Antibody Fv design against a PIN family toxin from Mucilaginibacter

A phenylalanine ends the target chain, offering an aromatic ring and exposed backbone oxygens beside a helix and neighbouring strands. The target is a putative PIN family toxin component from Mucilaginibacter, and the binder is an antibody Fv. All structures and binding outcomes here are computed, and none has been checked by experiment.

Target: MTIVLDCNIWLSLAISRQTNFLYQLQKSGINVATCQDLFEELSNVLSRSKFKKYFSDVDIKNLLDIYNLITNTYHISKIERVVSDKKDNYLFALSKMAKADYFITGDKLLLQVNKYELTLMVTLSDFKKIVAANF

Starting design: VH: EVQLQQSGAELVKPGSSVKISCKTSGDTDTNLRMNWVKQSHGKSLEWIGNINPKTGDTRYNQKFKGKATLTVDKSSSTAYIQLNSLTSEDSAVYYCARPGTRSAGGAPSGFAYWGQGTTLTVSS VL: DIVMTQSPASLSASVGDTVTITCRASEFVSKLLTWYQQKQGGSPQLLVYAIKFLADAVPSRFSGSGSGTQFSLKINRLQPEDFGTYYCQHFASLPGAFGGGTKLEIK

Backbone model:
């Protein structure tokens, strides 16, 4: 099984102290796809002052260590326009390149896409149920 | 292509036990659980439980605890259901079933692969 | 446990008809609802997943809809190969429960 986690899902798991779920994905043999654009977005958000009250420098290092441990990086050469918000279209290109089964997001507009190619858009809550039922 | 092949029909007496097999062939997904489903009287479907084919970890519908025991033989890619203390109420068709993924040539959710079913008749 | 109530239990229809089968959950099941088709003498086969997406090779005359606790499977322009029994299933919790089935018979 191959998945894509939206940048905000990585942040949500870190803020809520649920990084054990990320280790569970690796242990279950789930391929967590990423790309350079996603790494840059995550790194930029973690450096912003409004998130410093949630994250110490140690917390950031721990999250990035987990990210590097569990993800597989894909090279994205072409980004098609799927949604009007330009910054989100690379995630669809990643999903297509990696042949992702699921794209996990909390973004209502991305969830309204519902399915892109063979990739199903789901919330973190629904994805946790899928993992619990099938792994 | 993934295929699930079950053992043949069983005719048994009340109070006995039976073991039904389900062999996976083709490209197998590594950690997806094998599910077992009971179909009584050619109509209602009931989920019995599932088993992780790599670890042997089991989950059961509470209704079937004590009745059913799920096992795997990792070396032969074969899952088993054993049914104990058989009564006429255990007479049914039993299926193994598994979810699919894009890498396994199936849909990303639901049971994309089903065995052909094994008819169990418990008769005195 | 979440109970799935499926209706009608049986349905007689003619080739070319449009029919609708419903499934009601006792609790909220989100997107995690699946439909199966079982032809006589065969195993159940995946028909619709995640409420409305057709499994591979399923004709577009099938459509799924619904949300929360109420779901429907619609079959337009019934064909001879569509007769059989239809089941819903949720995956919102364990055990993932099946509906009681709807037997679709030729009139």
């Amino acid at each position: 099984m191959t998945i894509v986690l939206d940048c905000n899902i990585w942040l949500s798991l870190a803020i809520s102290r649920q990084t054990n779920f990320l280790y569970q994905l690796q242990k279950s043999g789930i391929n967590v796809a990423t790309c350079q654009d996603l790494f840059e977005e995550l790194s930029n958000v973690l450096s912003r002052s409004k998130f410093k009250k949630y994250f110490s420098d140690v917390d950031i290092k721990n999250l990035l260590d987990i990210y590097n441990l569990i993800t597989n990086t894909y090279h994205i050469s072409k980004i098609e326009r799927v949604v009007s918000d330009k910054k989100d279209n690379y995630l669809f290109a990643l999903s297509k390149m990696a042949k992702a089964d699921y794209f996990i997001t909390g973004d209502k507009l991305l969830l309204q896409v519902n399915k892109y190619e063979l990739t199903l858009m789901v919330t973190l809550s629904d994805f946790k149920k899928i993992v619990a039922a099938n792994f | 292509e993934v295929q699930l092949q079950q053992s043949g029909a069983e005719l048994v007496k009340p109070g006995s036990s039976v073991k039904i097999s389900c062999k996976t062939s083709g490209d197998t997904d590594t950690n997806l659980r094998m599910n077992w489903v009971k179909q009584s009287h050619g109509k209602s479907l009931e989920w019995i439980g599932n088993i992780n084919p790599k670890t042997g970890d089991t989950r059961y519908n509470q209704k079937f605890k004590g009745k059913a025991t799920l096992t795997v033989d990792k070396s032969s890619s074969t899952a088993y259901i054993q049914l104990n203390s058989l009564t006429s109420e255990d007479s049914a068709v039993y299926y193994c079933a598994r979810p699919g993924t894009r890498s396994a040539g199936g849909a990303p959710s639901g049971f994309a692969y089903w065995g052909q079913g094994t008819t169990l008749t418990v008769s005195s | 446990d979440i109970v799935m109530t499926q209706s009608p239990a049986s349905l007689s229809a003619s080739v070319g008809d449009t029919v609708t089968i419903t499934c009601r959950a006792s609790e909220f099941v989100s997107k995690l609802l699946t439909w199966y088709q079982q032809k006589q003498g065969g195993s159940p086969q995946l028909l619709v997943y995640a409420i409305k997406f057709l499994a591979d090779a399923v004709p577009s005359r099938f459509s799924g809809s619904g949300s929360g606790t109420q779901f429907s499977l619609k079959i337009n322009r019934l064909q001879p190969e569509d007769f059989g029994t239809y089941y819903c299933q949720h995956f919102a919790s364990l055990p993932g429960a099946f509906g009681g089935g709807t037997k679709l018979e030729i009139k």

H: and L: mark the binder's heavy and light chains, each numbered sequentially; unprefixed residues belong to the target. Each design is made from, and compared with, the best design so far.

The first design combines H:Arg33→Gln, L:Leu32→Lys and L:Phe53→Gly. In CDR-H1, the arginine lies against Asn134 and Phe135 and hydrogen-bonds to their backbone. The CDR-L1 leucine touches Lys129 and Ile130, and the CDR-L2 phenylalanine covers Asn114, Lys115 and Leu120. This design is predicted to bind far worse and is dropped. It cannot be placed reliably on the target, so no single replacement can be blamed.

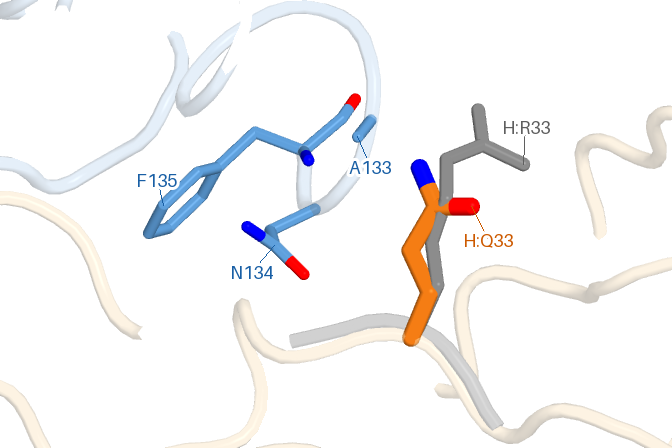
H:Arg33→Gln overlaid on the earlier pose near Ala133, Asn134 and Phe135, with the old side chain gray, the new one orange and target residues blue. Here and below, any dashes link polar atoms that lie close in one sampled model; the text follows the consensus of the predictions, so the two can differ.

Next come H:Asn50→Tyr, H:Thr101→Ser and L:Ser30→Thr. The old residues respectively bond to the Ala133 backbone, touch Met1 and bond to Asp126. The combination ranks far lower and is set aside. Its position is again uncertain; crowding by the tyrosine is one possible cause.

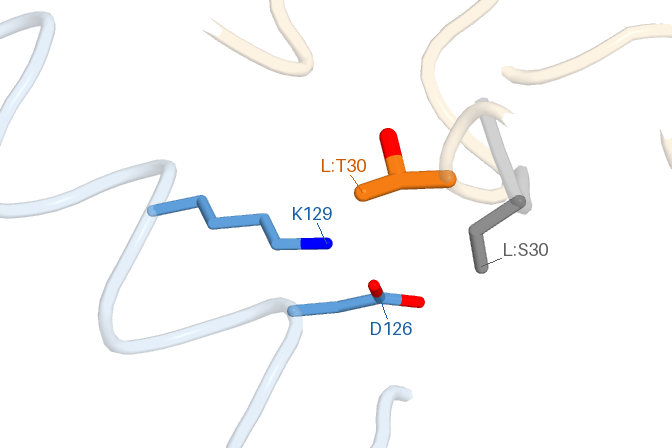
L:Ser30→Thr overlaid on the earlier pose near Asp126 and Lys129.

L:Ile51→Ala shortens a CDR-L2 residue that has no lasting target contact. It is predicted to bind better and becomes the best design so far. Alanine also stays clear of the target, so contacts do not explain the gain; the loop may settle differently.

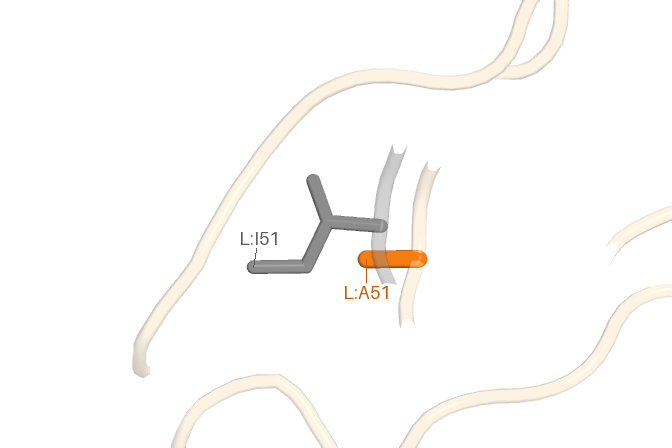
L:Ile51→Ala, with no target residue close enough to draw.

H:Pro99→Leu alters the base of CDR-H3, where proline rests against Asn134. The replacement is predicted to destabilize the complex and is not kept. Leucine still touches Asn134, and L:Leu94 now reaches Ala133, so the cost may lie in losing proline's restraint on the loop.

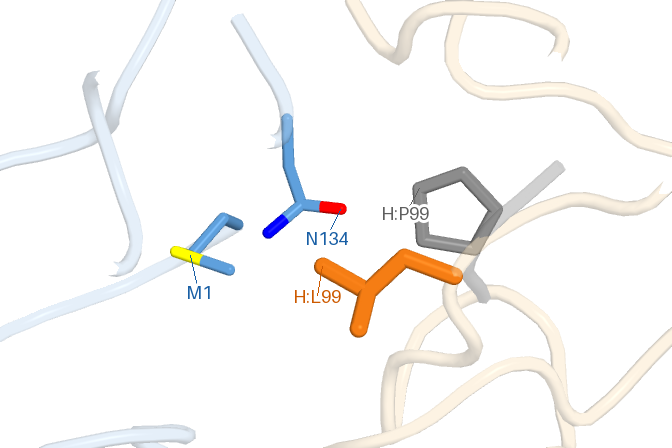
H:Pro99→Leu beside Met1 and Asn134.

L:Leu32→Val trims the side chain that now meets Asp126, Lys129 and Ile130. Predicted binding is far worse, and leucine stays. Valine makes no consistent contact, and H:Pro108 leaves Tyr102. The shorter side chain probably cannot reach the target helix.

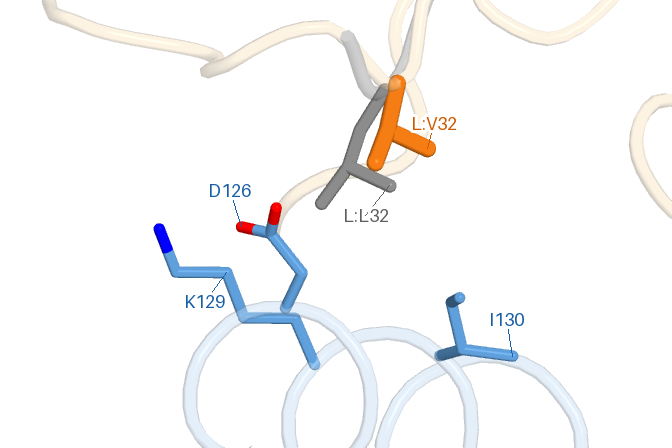
L:Leu32→Val facing Asp126, Lys129 and Ile130.

H:Asn31→Gln and H:Arg102→Asn arrive together. The CDR-H1 asparagine bonds to the Ser28 backbone and touches Phe135, while the CDR-H3 arginine contacts Leu118 and bonds to Asp101 through its own backbone. The pair ranks higher, and both are carried forward. Glutamine reaches the Lys27 backbone while still touching Ser28 and Phe135. H:Asn102 keeps the arginine's contacts and adds bonds to the backbone of Ala100 and Leu118, and H:Arg59 gains one to the Phe135 backbone. Amides suit exposed backbone, though either replacement could account for the gain.

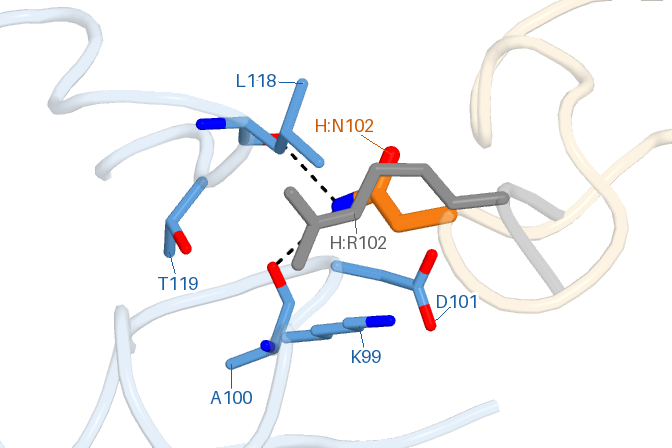
H:Arg102→Asn among Lys99, Ala100, Asp101, Leu118 and Thr119.

H:Asn102→Leu puts a nonpolar group of similar size where the amide bonds to Ala100 and Leu118. The ranking is essentially unchanged, and asparagine is retained. Leucine loses those bonds but keeps the backbone bond to Asp101 and still fits against Asp101 and Leu118, while H:Pro108 gains Leu120. Fit may matter more here than the amide's bonds.

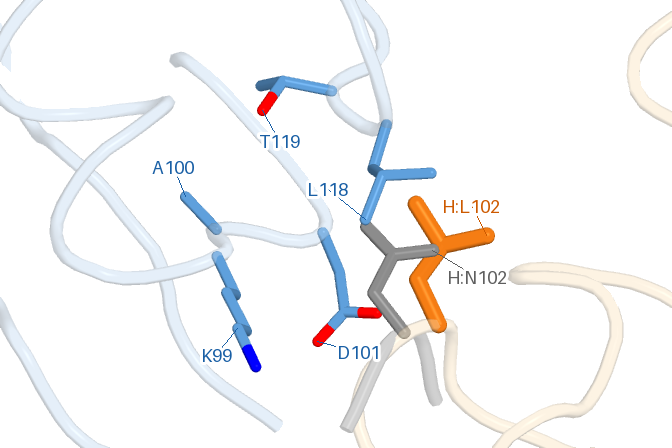
H:Asn102→Leu among Lys99, Ala100, Asp101, Leu118 and Thr119.

Another design joins H:Ser109→Gly, L:Lys52→Arg and L:Phe53→Asn. The serine grazes Tyr102, the lysine grazes Asn114, and the phenylalanine spans Asn114, Lys115 and Leu120. Together they are predicted to stabilize the complex, giving a new best design so far. Arginine leans on Asn114 and asparagine hydrogen-bonds to it, while glycine remains marginal to the interface. Polar partners may suit Asn114, or glycine may ease the turn of CDR-H3.

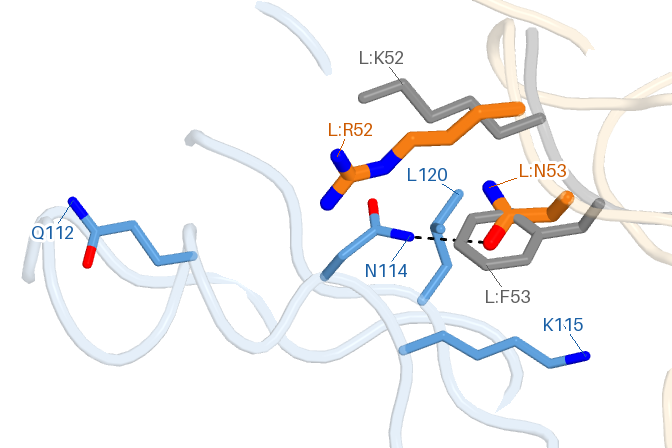
L:Phe53→Asn and L:Lys52→Arg near Gln112, Asn114, Lys115 and Leu120.

L:Arg52→Lys and L:Asn53→Phe reverse the two replacements facing Asn114, alongside H:Phe111→Trp at a position without regular target contact. Predicted binding is about the same, so none is adopted. Phenylalanine regains its earlier contacts, lysine only brushes Asn114, tryptophan stays off the target, and H:Asn50 loses its bond to Ala133. This hints that H:Gly109 contributed to the previous gain, although the tryptophan clouds the comparison.

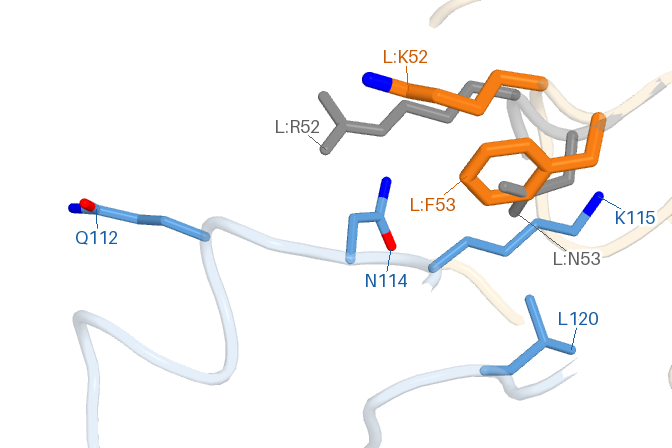
L:Asn53→Phe and L:Arg52→Lys near Gln112, Asn114, Lys115 and Leu120.

H:Arg33→Tyr, H:Gly109→Val and L:Ser30→Asn change the residues that respectively hold Asn134 and Phe135, skim Tyr102 and bond to Asp126. The result ranks far lower and is discarded. Tyrosine keeps the backbone pairing with Asn134 and still touches Phe135, but loses the bond to its backbone. Valine meets Ile130, asparagine still bonds to Asp126, and H:Pro108 leaves Asp101. Losing a positive charge near the chain's terminal carboxylate is a plausible cost, as is bulk in CDR-H3.

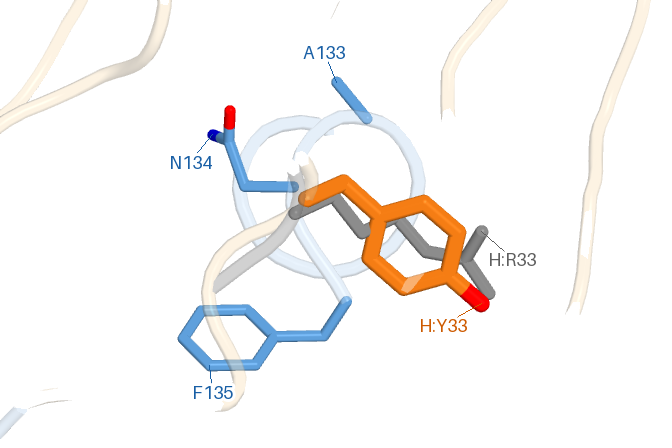
H:Arg33→Tyr beside Ala133, Asn134 and Phe135.

H:Asn102→Asp places an acid where the amide bonds to Ala100, Asp101 and Leu118. It is predicted to bind worse, so asparagine remains. Aspartate keeps only a faint contact with Asp101, while H:Gln31, H:Thr101 and H:Pro108 lose Phe135, Met1 and Asp101 respectively. Since leucine is tolerated, repulsion from Asp101 and nearby carbonyls is a likelier cause than missing side-chain bonds alone.

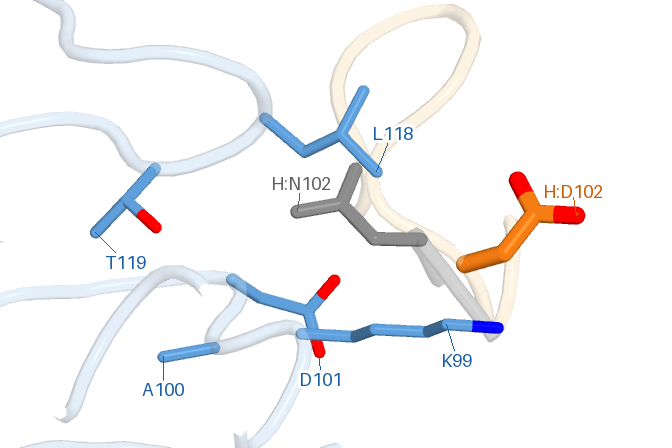
H:Asn102→Asp among Lys99, Ala100, Asp101, Leu118 and Thr119.

L:Leu32→Tyr and L:Arg52→Phe put rings in place of the leucine against Asp126, Lys129 and Ile130 and the arginine against Asn114. A large destabilization is predicted, and neither is kept. Tyrosine touches Val122 and bonds to Asp126 but abandons Lys129 and Ile130; phenylalanine hardly reaches Asn114. Despite new contacts at Lys115 and Ala133, L:Ser30 loses Asp126, H:Arg59 loses Phe135 and H:Pro99 loses Asn134. As with valine, leaving the helix's nonpolar surface may be costly, though tyrosine's share is not isolated.

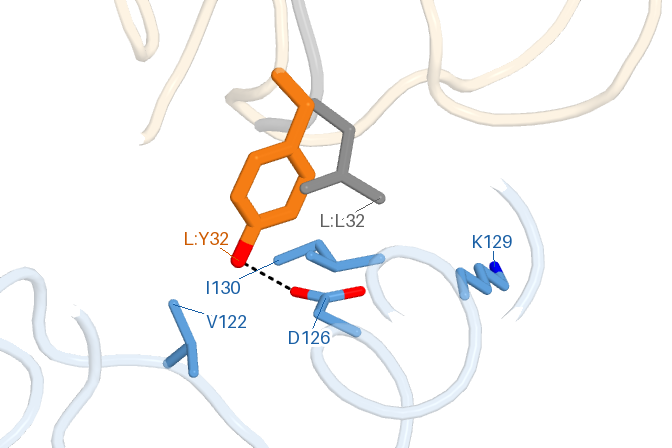
L:Leu32→Tyr near Val122, Asp126, Lys129 and Ile130.

L:Leu33→Phe, at a position that does not engage the target, is paired with L:Asn53→Phe, at the residue bonded to Asn114. The design ranks about level and is not taken forward. L:Phe33 stays out of the interface, L:Phe53 covers Asn114, Lys115 and Leu120, and L:Arg52 slips off Asn114. The ring's broader contact seems to offset the lost polar ones.

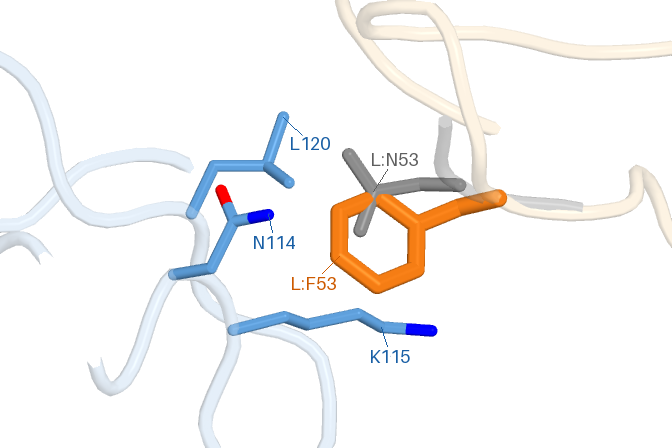
L:Asn53→Phe beside Asn114, Lys115 and Leu120.

H:Arg33→His changes the partner of Asn134 and Phe135, while L:Lys31→Tyr removes a lysine bonded to the Met121 backbone. The pair is predicted to bind far worse and is left behind. Histidine bonds to the Asn134 backbone and touches Phe135 without bonding to it, and tyrosine finds no stable partner. H:Gln31 loses Lys27, Phe135 and its bond to Ser28, despite gains elsewhere at Leu120 and Lys115. Both replacements remove a long, positive donor from backbone oxygens, and either may matter.

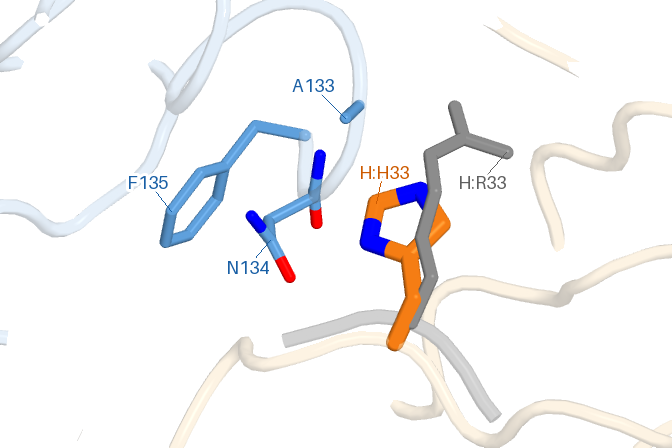
H:Arg33→His beside Ala133, Asn134 and Phe135.

H:Arg33→Tyr returns at the residue holding Asn134 and Phe135, now with L:Ala92→Pro in CDR-L3, where alanine just brushes Lys129. This ranks far lower, and the best design so far stands. Proline meets Ile130 and Ala133, and other residues gain contacts at Asn114, Leu120 and Ala133. However, tyrosine again lacks the bond to Phe135, H:Gln31 loses its backbone bonds and H:Pro99 leaves Asn134. The recurring pattern implicates the loss of arginine, although it is never replaced alone.

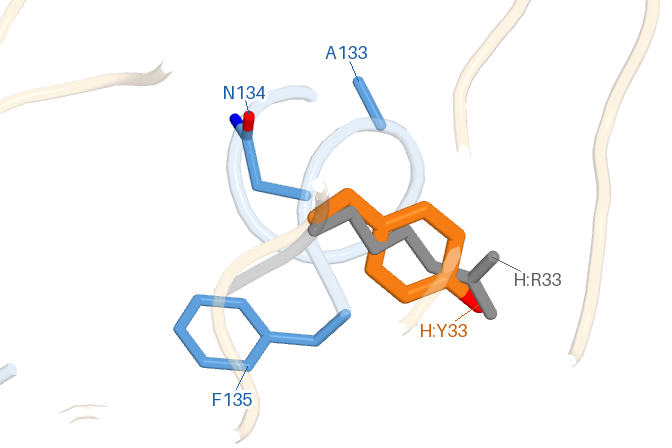
H:Arg33→Tyr beside Ala133, Asn134 and Phe135.

The best design overall carries H:Asn31→Gln, H:Arg102→Asn, H:Ser109→Gly, L:Ile51→Ala, L:Lys52→Arg and L:Phe53→Asn. It ranks far higher than the start, and its interface is predicted with confidence.

Final design: VH: EVQLQQSGAELVKPGSSVKISCKTSGDTDTQLRMNWVKQSHGKSLEWIGNINPKTGDTRYNQKFKGKATLTVDKSSSTAYIQLNSLTSEDSAVYYCARPGTNSAGGAPGGFAYWGQGTTLTVSS VL: DIVMTQSPASLSASVGDTVTITCRASEFVSKLLTWYQQKQGGSPQLLVYAARNLADAVPSRFSGSGSGTQFSLKINRLQPEDFGTYYCQHFASLPGAFGGGTKLEIK

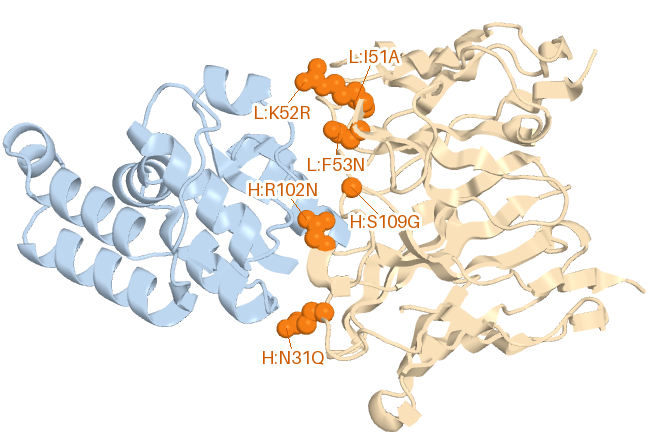
The final complex, with the target pale blue, the binder pale orange and side chains that differ from the start as orange spheres.

The predictions favor a binder that grips the target's chain end and exposed backbone. H:Arg33 holds Asn134 and Phe135, supported by H:Arg59, H:Asn50 and H:Pro99, while H:Gln31 reaches Lys27 and Ser28. On the light chain, L:Leu32 fits against Lys129 and Ile130, with L:Ser30 bonding to Asp126 and L:Lys31 to Met121. Position H:102 accepts neutral asparagine or leucine, and L:53 appears to accept an amide or a ring. Small residues are favored at L:51 and, less certainly, H:109.

The predictions argue against an acid at H:102, leucine at H:99 and valine at L:32. On evidence from combined replacements only, they also discourage giving up H:Arg33 or putting tyrosine at L:31 or L:32.